# Mutations in a nanobody designed against a phage protein

The starting design was a 118-residue nanobody (VHH), modelled with its framework and CDR2 along a loop of the target, a phage protein, and all three CDRs against a neighbouring helix. Every structure and binding outcome described here was predicted, and none was measured.

Target sequence: MASTHKQDKRAARAKTKAKQNRVKRAAPEVELDPNDQRIDFESVDLTDLFKLMRDAEAISQQAMCKAFLSHPLLVLVFEQEGEEGAMDFILAALMEYREWSAGADETQALAWIESAEFQTDYVAASDEIAADNA

Starting nanobody sequence: ELQLVESGGGLVQAGGSLTVSCAASGRTLSNLNMGWSRQAPGKERELVAVIDDDGGTLYADTVKGRFTISRDNAKNTLYLQMNSLKPEDTAMYYCAAFPKNGESGIYWGQGTQVTVSG

Structure prediction before any mutation:
């Protein structure tokens, strides 16, 4: 019951985001796409990512953001979905993380993401990643 | 230039096990993220697993607990051990490599067919 219910809820949210991103992919020319290698991320199990984020959060919120933003899954999502699609994935994944890690509802998770403290730590993590890649 | 060649696919009965491999040439794997995806006929390609260069892993919901991704950098080879196979695991399995930093790009192999009967 609980495991199936959690997966149904997560799948519904991911399906909504995936549907928005797929509007362009569902265009008639999809069957003519020379690159049939597009990946559906809808059913990815994020639990192992969340565990990494929780372990990093024990150090700091900035460290958690860095662990998240530098994860190989995010590289794949960015390469495939582009900047706009990656941001949609990022928002959904962070909301799911906060629900998983802190028991937050959707309103609480969104408020956390929009908070000045979170935004500061997120930007600092992004800057660290950019500096490491330079 | 990096080339990826999958092997080890085949026909297996439901409940069985199979290991598929991905041999890399032209570049070492030691600073690359790696992964597996699969595509069944008439379906979108889906992510199966990823592994970073430190050995951290992530799996699709549908395979977690049954499949294990691993890498052997000395042999320049990526593996996917598949246990408790089901007919819905039938697909072409593709290996991927992608850099951690610098220039972007995902390198894919040509795939190896896994067919699960029963």
């Amino acid at each position: 019951m609980a495991s199936t219910h959690k997966q149904d809820k997560r799948a519904a949210r991911a399906k909504t985001k995936a549907k928005q991103n797929r509007v362009k992919r569902a265009a008639p020319e999809v069957e003519l796409d020379p690159n049939d290698q597009r990946i559906d991320f809808e059913s990815v199990d994020l639990t192992d990512l969340f565990k990494l984020m929780r372990d990093a959060e024990a150090i700091s919120q900035q460290a958690m953001c860095k662990a998240f933003l530098s994860h190989p899954l995010l590289v794949l999502v960015f390469e495939q979905e582009g900047e706009e699609g990656a941001m949609d994935f990022i928002l959904a994944a962070l909301m799911e993380y906060r629900e998983w890690s802190a028991g937050a509802d959707e309103t609480q998770a969104l408020a956390w993401i929009e908070s000045a403290e979170f935004q500061t730590d997120y930007v600092a993590a992004s800057d660290e990643i950019a500096a490491d890649n330079a | 230039e990096l080339q990826l060649v999958e092997s080890g696919g085949g026909l297996v009965q439901a409940g069985g096990s199979l290991t598929v491999s991905c041999a890399a040439s032209g570049r070492t794997l030691s600073n690359l993220n790696m992964g597996w995806s699969r595509q069944a006929p008439g379906k979108e390609r889906e992510l199966v697993a990823v592994i970073d260069d430190d050995g951290g892993t992530l799996y699709a919901d549908t395979v977690k607990g049954r499949f294990t991704i691993s890498r052997d950098n000395a042999k320049n080879t990526l593996y996917l051990q598949m246990n408790s196979l089901k007919p819905e695991d039938t697909a072409m399995y593709y290996c991927a490599a992608f850099p951690k930093n610098g220039e972007s790009g995902i390198y894919w192999g040509q795939g190896t067919q896994v067919t699960v009967s029963g």

Numbering is sequential along each chain and follows no antibody scheme. Binder residues R45, D61 and Y59 formed backbone hydrogen bonds with target loop residues D40, S43 and D45, respectively, and binder K64 formed salt bridges with target D45 and D48. Binder L47, L58, F98 and I106 covered a largely hydrophobic target surface that included F41, V44, P72, L73, V75 and L76. Each mutant was made from, and compared with, the best design so far, called the incumbent.

## 1. L58→R + Y59→E

The predicted grip of the L58→R + Y59→E mutant on the target loosened greatly. In CDR2, L58 had rested against target V44, H71 and L73, while Y59 had paired through its backbone with target D45. The mutant could not be placed reliably. Arginine may have been ill suited to the hydrophobic patch, and glutamate to the acidic loop, but their effects were not separated.

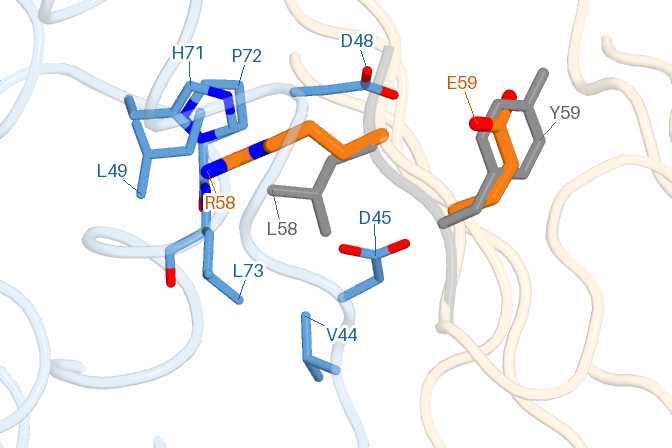
L58→R + Y59→E laid onto the incumbent's pose near target V44, D45, H71 and L73, with old side chains gray, new ones orange and target residues blue. Only one of the repeated predictions is pictured each time, with dashes for its possible hydrogen bonds; only those that persist from model to model count as bonds in the text.

## 2. F98→D

Compared with the incumbent, F98→D produced far looser predicted binding. The phenyl ring of this CDR3 residue had lain against target P72, V75 and L76, and no dependable pose emerged with aspartate. A short, charged side chain probably covered little of this nonpolar surface and was costly to remove from water.

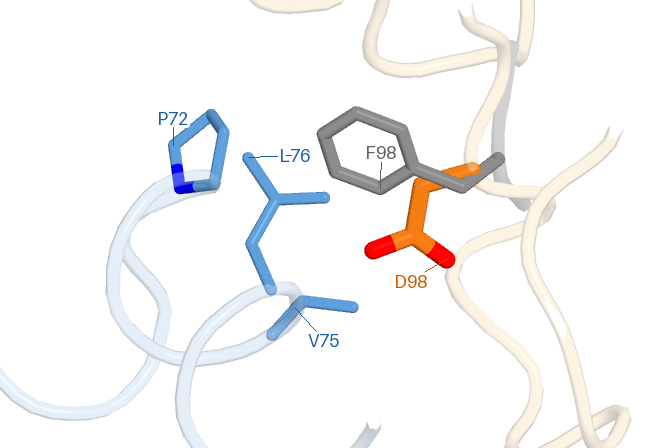
F98→D laid onto the incumbent's pose beside target P72, V75 and L76.

## 3. T57→K

T57→K left predicted binding essentially where it was. In CDR2, threonine had only grazed target D48, and lysine made similarly marginal contact with target D48 and H71. The added positive charge formed no salt bridge despite the nearby acid, and the mutation was not kept.

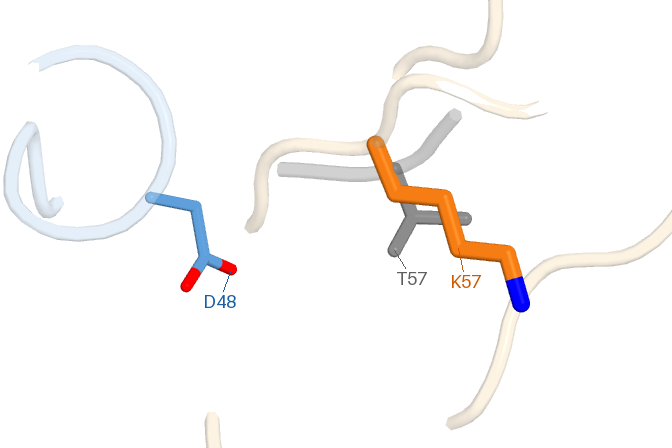
T57→K beside target D48.

## 4. N33→I

According to the prediction, the N33→I mutant bound far worse than the incumbent. N33, in CDR1, had sat against target P72, whereas the mutant had no well-defined placement. A hydrophobic residue might seem a natural partner for a proline ring, but isoleucine also removed a polar amide that may have mattered locally.

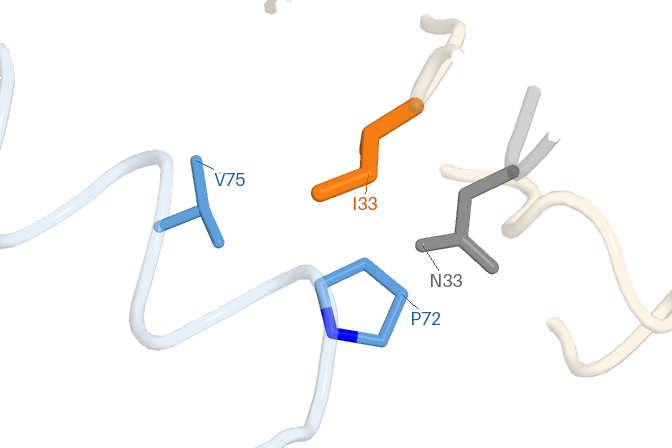
N33→I beside target P72 and V75.

## 5. N33→A

The affinity of the N33→A mutant was estimated to be far lower than the incumbent's. The modelled complex was too uncertain to show whether alanine still reached target P72. Because alanine is smaller than asparagine, crowding alone could not account for the sensitivity of this position.

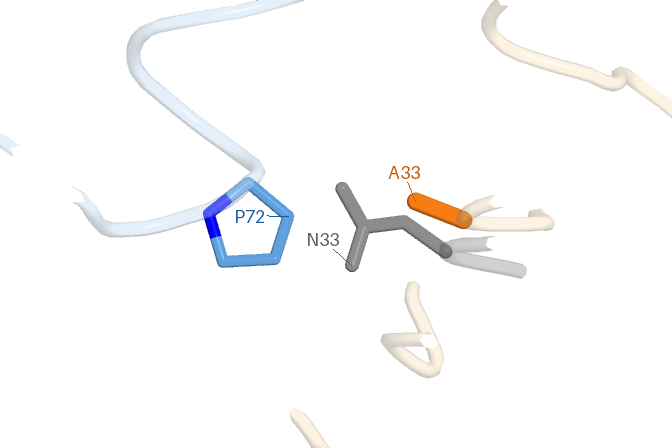
N33→A beside target P72.

## 6. N33→M

With N33→M in place, the binder was predicted to underperform the incumbent by a wide margin. Flexible methionine, replacing the asparagine beside target P72, also gave no trustworthy pose. Branched, small and long nonpolar replacements had all fared poorly, suggesting a role for the amide, perhaps in shaping the binder's own loops. The contacts did not settle this, as N33 showed no hydrogen bond to the target.

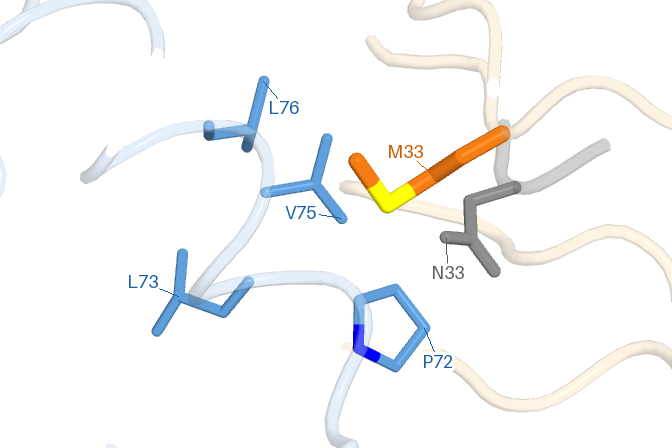
N33→M beside target P72, L73, V75 and L76.

## 7. F98→L + I106→V

The modelled grip of the F98→L + I106→V mutant loosened. In CDR3, F98 had covered target P72, V75 and L76, and I106 had met target L76 and E79. The mutant's position on the target was uncertain. Both replacements were hydrophobic but smaller, so they may have filled the space against the helix less well, though neither could be blamed individually.

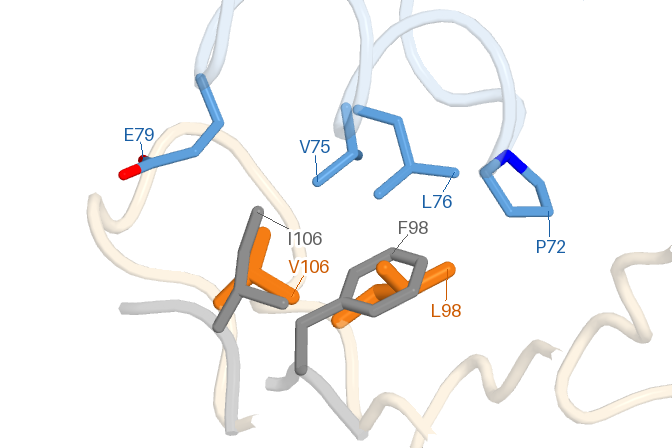
F98→L + I106→V beside target P72, V75, L76 and E79.

## 8. N101→L

Relative to the incumbent, N101→L produced roughly equivalent predicted binding. N101, in CDR3, had leaned on target N133. Leucine instead reached target V75, F78 and I129, with a backbone hydrogen bond to target N133. These extra hydrophobic contacts brought no clear benefit, for reasons that were not evident, and the starting design remained the incumbent.

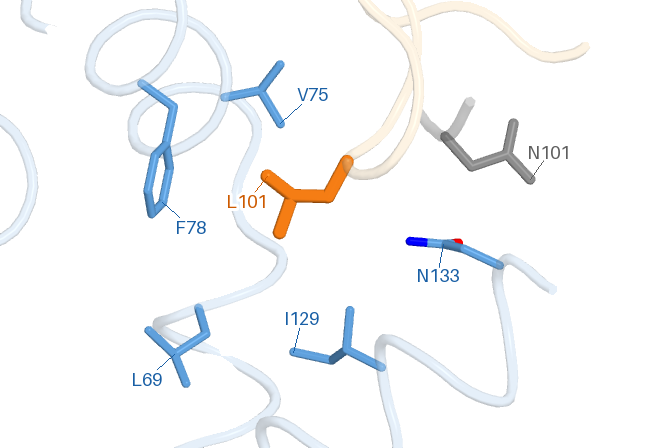
N101→L, with the old binder laid onto the new pose, near target L69, V75, F78, I129 and N133.

## 9. G56→N

G56→N pushed predicted binding sharply upward. Glycine at this CDR2 position had made no consistent contact, whereas asparagine rested against target L52, and nearby binder L58 gained a contact with target L49. The added side chain appeared to extend the interface and may have seated CDR2 more closely against these helical leucines. This mutant became the incumbent, and G56→N was carried forward.

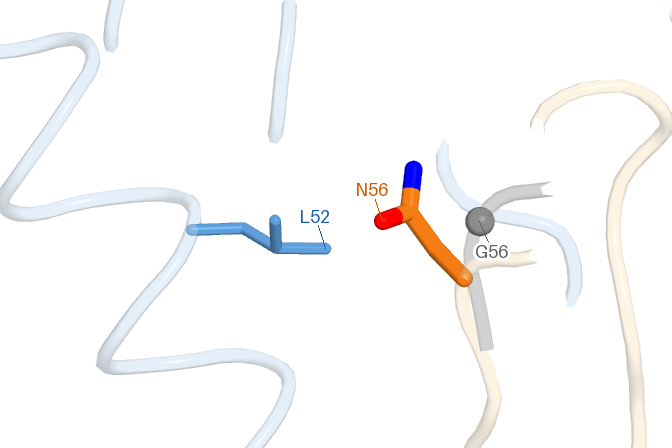
G56→N beside target L52.

## 10. V50→Y + G102→N

The V50→Y + G102→N mutant was predicted to bind far worse than the new incumbent. V50, in CDR2, had contacted target P72, while G102, in CDR3, had only brushed target N133. No reliable arrangement was obtained for the mutant. Tyrosine may have been too bulky for the space beside the proline, although losing glycine's flexibility could also have contributed.

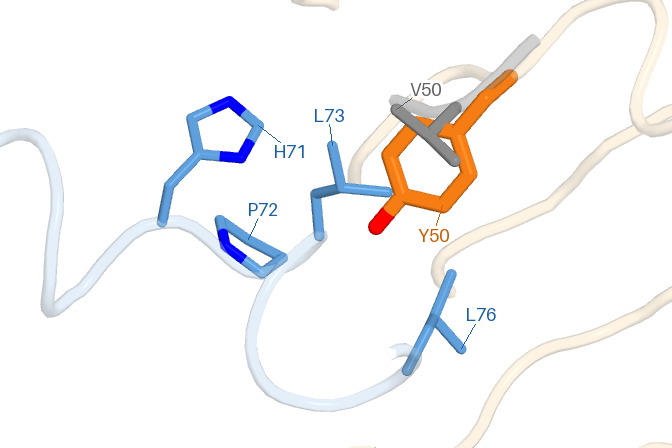
V50→Y beside target H71, P72, L73 and L76.

## 11. D52→G

The estimated affinity of the D52→G mutant was close to that of the incumbent. D52, in CDR2, had lain against target P72, which glycine scarcely reached. That contact apparently contributed little, or its loss was offset by removing a charge from beside a nonpolar ring. The mutation was not retained.

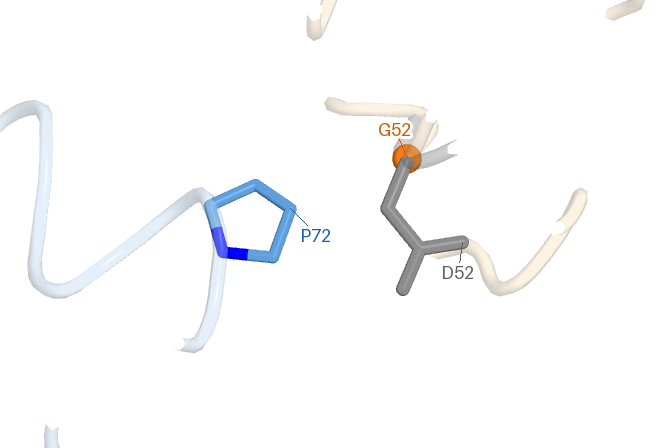
D52→G beside target P72.

## 12. F98→L + I106→V on the G56→N background

With F98→L + I106→V in place alongside N56, the binder fell far short of the incumbent in predicted binding. This time the contacts could be read: L98 still met target P72, V75 and L76, and V106 still met target L76 and E79. The unchanged partners did not explain the loss. Smaller side chains may have touched the same residues while fitting them less snugly.

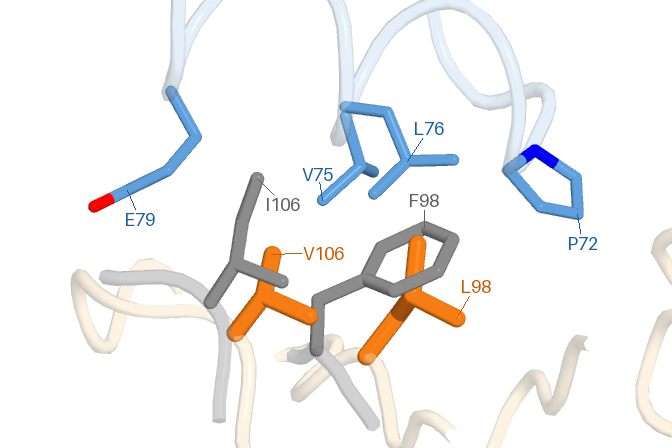
F98→L + I106→V in the N56 binder, beside target P72, V75, L76 and E79.

## 13. L58→R + Y59→V

The computed grip of the L58→R + Y59→V mutant weakened greatly. L58 had nestled among target V44, L49, H71 and L73, with Y59 bonded to the backbone of target D45, but the mutant found no convincing pose. Arginine had now fared poorly with either an acidic or a nonpolar neighbour. That cast suspicion on it, although both mutants had also lost the tyrosine.

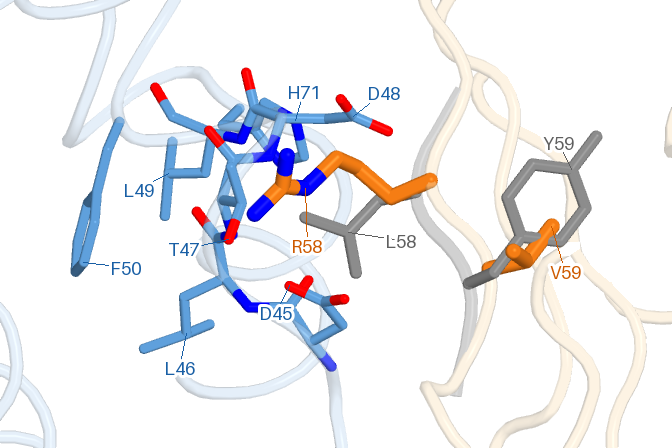
L58→R + Y59→V laid onto the incumbent's pose near target D45, D48, L49 and H71.

## 14. L58→H

Set against the incumbent, L58→H produced far looser predicted binding. Histidine kept the contact with target H71 but lost target V44, L49 and L73. The disruption spread: binder N56 left target L52, and the backbone hydrogen bonds from binder Y59 and D61 to target D45 and S43 disappeared. This single mutation suggested that leucine anchored the surrounding segment in a way that a more polar side chain could not.

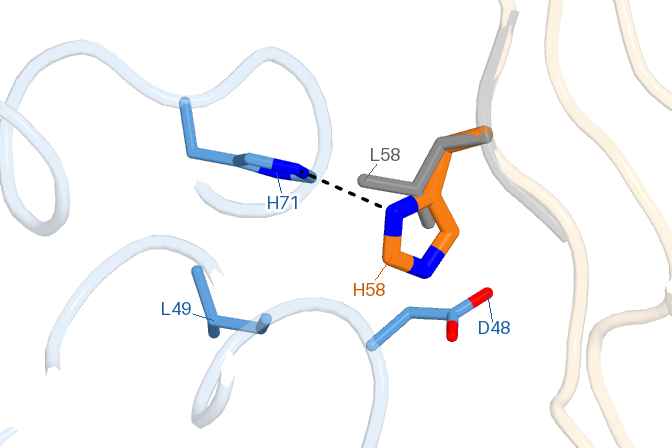
L58→H, with the old binder laid onto the new pose, near target D48, L49 and H71.

## 15. F98→W + G102→Y

F98→W + G102→Y moved predicted binding upward. In CDR3, W98 preserved the contacts with target P72, V75 and L76 and added a hydrogen bond to the P72 backbone. Where G102 had only skimmed target N133, Y102 lay against target V75 and F78 and hydrogen-bonded to the backbone of target L69. Both side chains combine an aromatic face with a hydrogen-bond donor, which plausibly suited a nonpolar surface with accessible backbone carbonyls. Neither was tested alone, and both were kept.

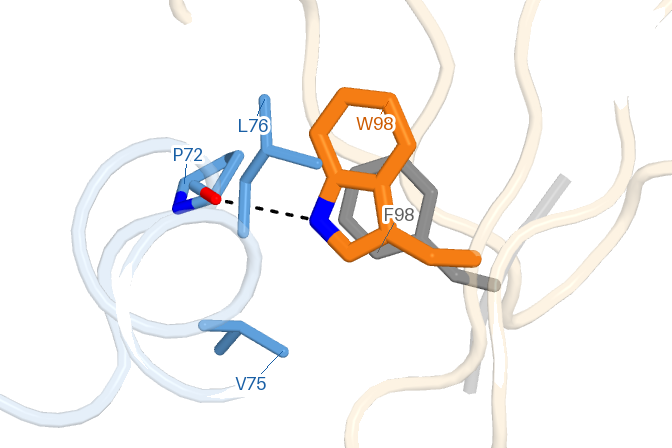
F98→W beside target P72, V75 and L76.

## The final design and the target's preferences

The best design overall carried G56→N + F98→W + G102→Y. It was predicted to bind far better than the starting design, with a confidently modelled interface in which binder E103, S104 and G105 also formed backbone hydrogen bonds to target E79.

Final nanobody sequence: ELQLVESGGGLVQAGGSLTVSCAASGRTLSNLNMGWSRQAPGKERELVAVIDDDGNTLYADTVKGRFTISRDNAKNTLYLQMNSLKPEDTAMYYCAAWPKNYESGIYWGQGTQVTVSG

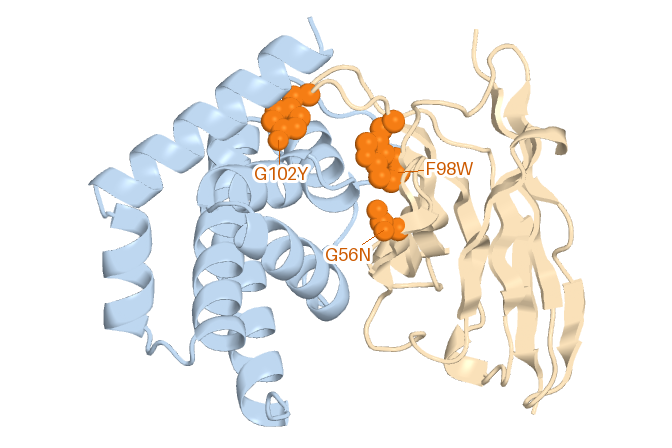
The final complex, with the target pale blue, the binder pale orange and the side chains introduced by G56→N + F98→W + G102→Y as orange spheres.

The predictions favored a binder that covered adjoining hydrophobic patches. In CDR2, they favored leucine at position 58, against target V44, L49 and L73, and asparagine over glycine at position 56, reaching target L52. In CDR3, they favored large aromatic hydrogen-bond donors at positions 98 and 102, tested as a pair, with I106 retained beside them on the target helix from P72 to E79. Backbone pairing with the target's acidic loop and the salt bridges of binder K64 persisted in the final design, although their contributions were not isolated.

Binder positions 52, 57 and 101 each tolerated the replacement tried, with no clear gain. The predictions disfavored nonpolar replacements for binder N33, charged or polar residues in place of the hydrophobic side chains at 58 and 98, shrinking 98 and 106 together, and combining a bulky tyrosine at 50 with asparagine at 102.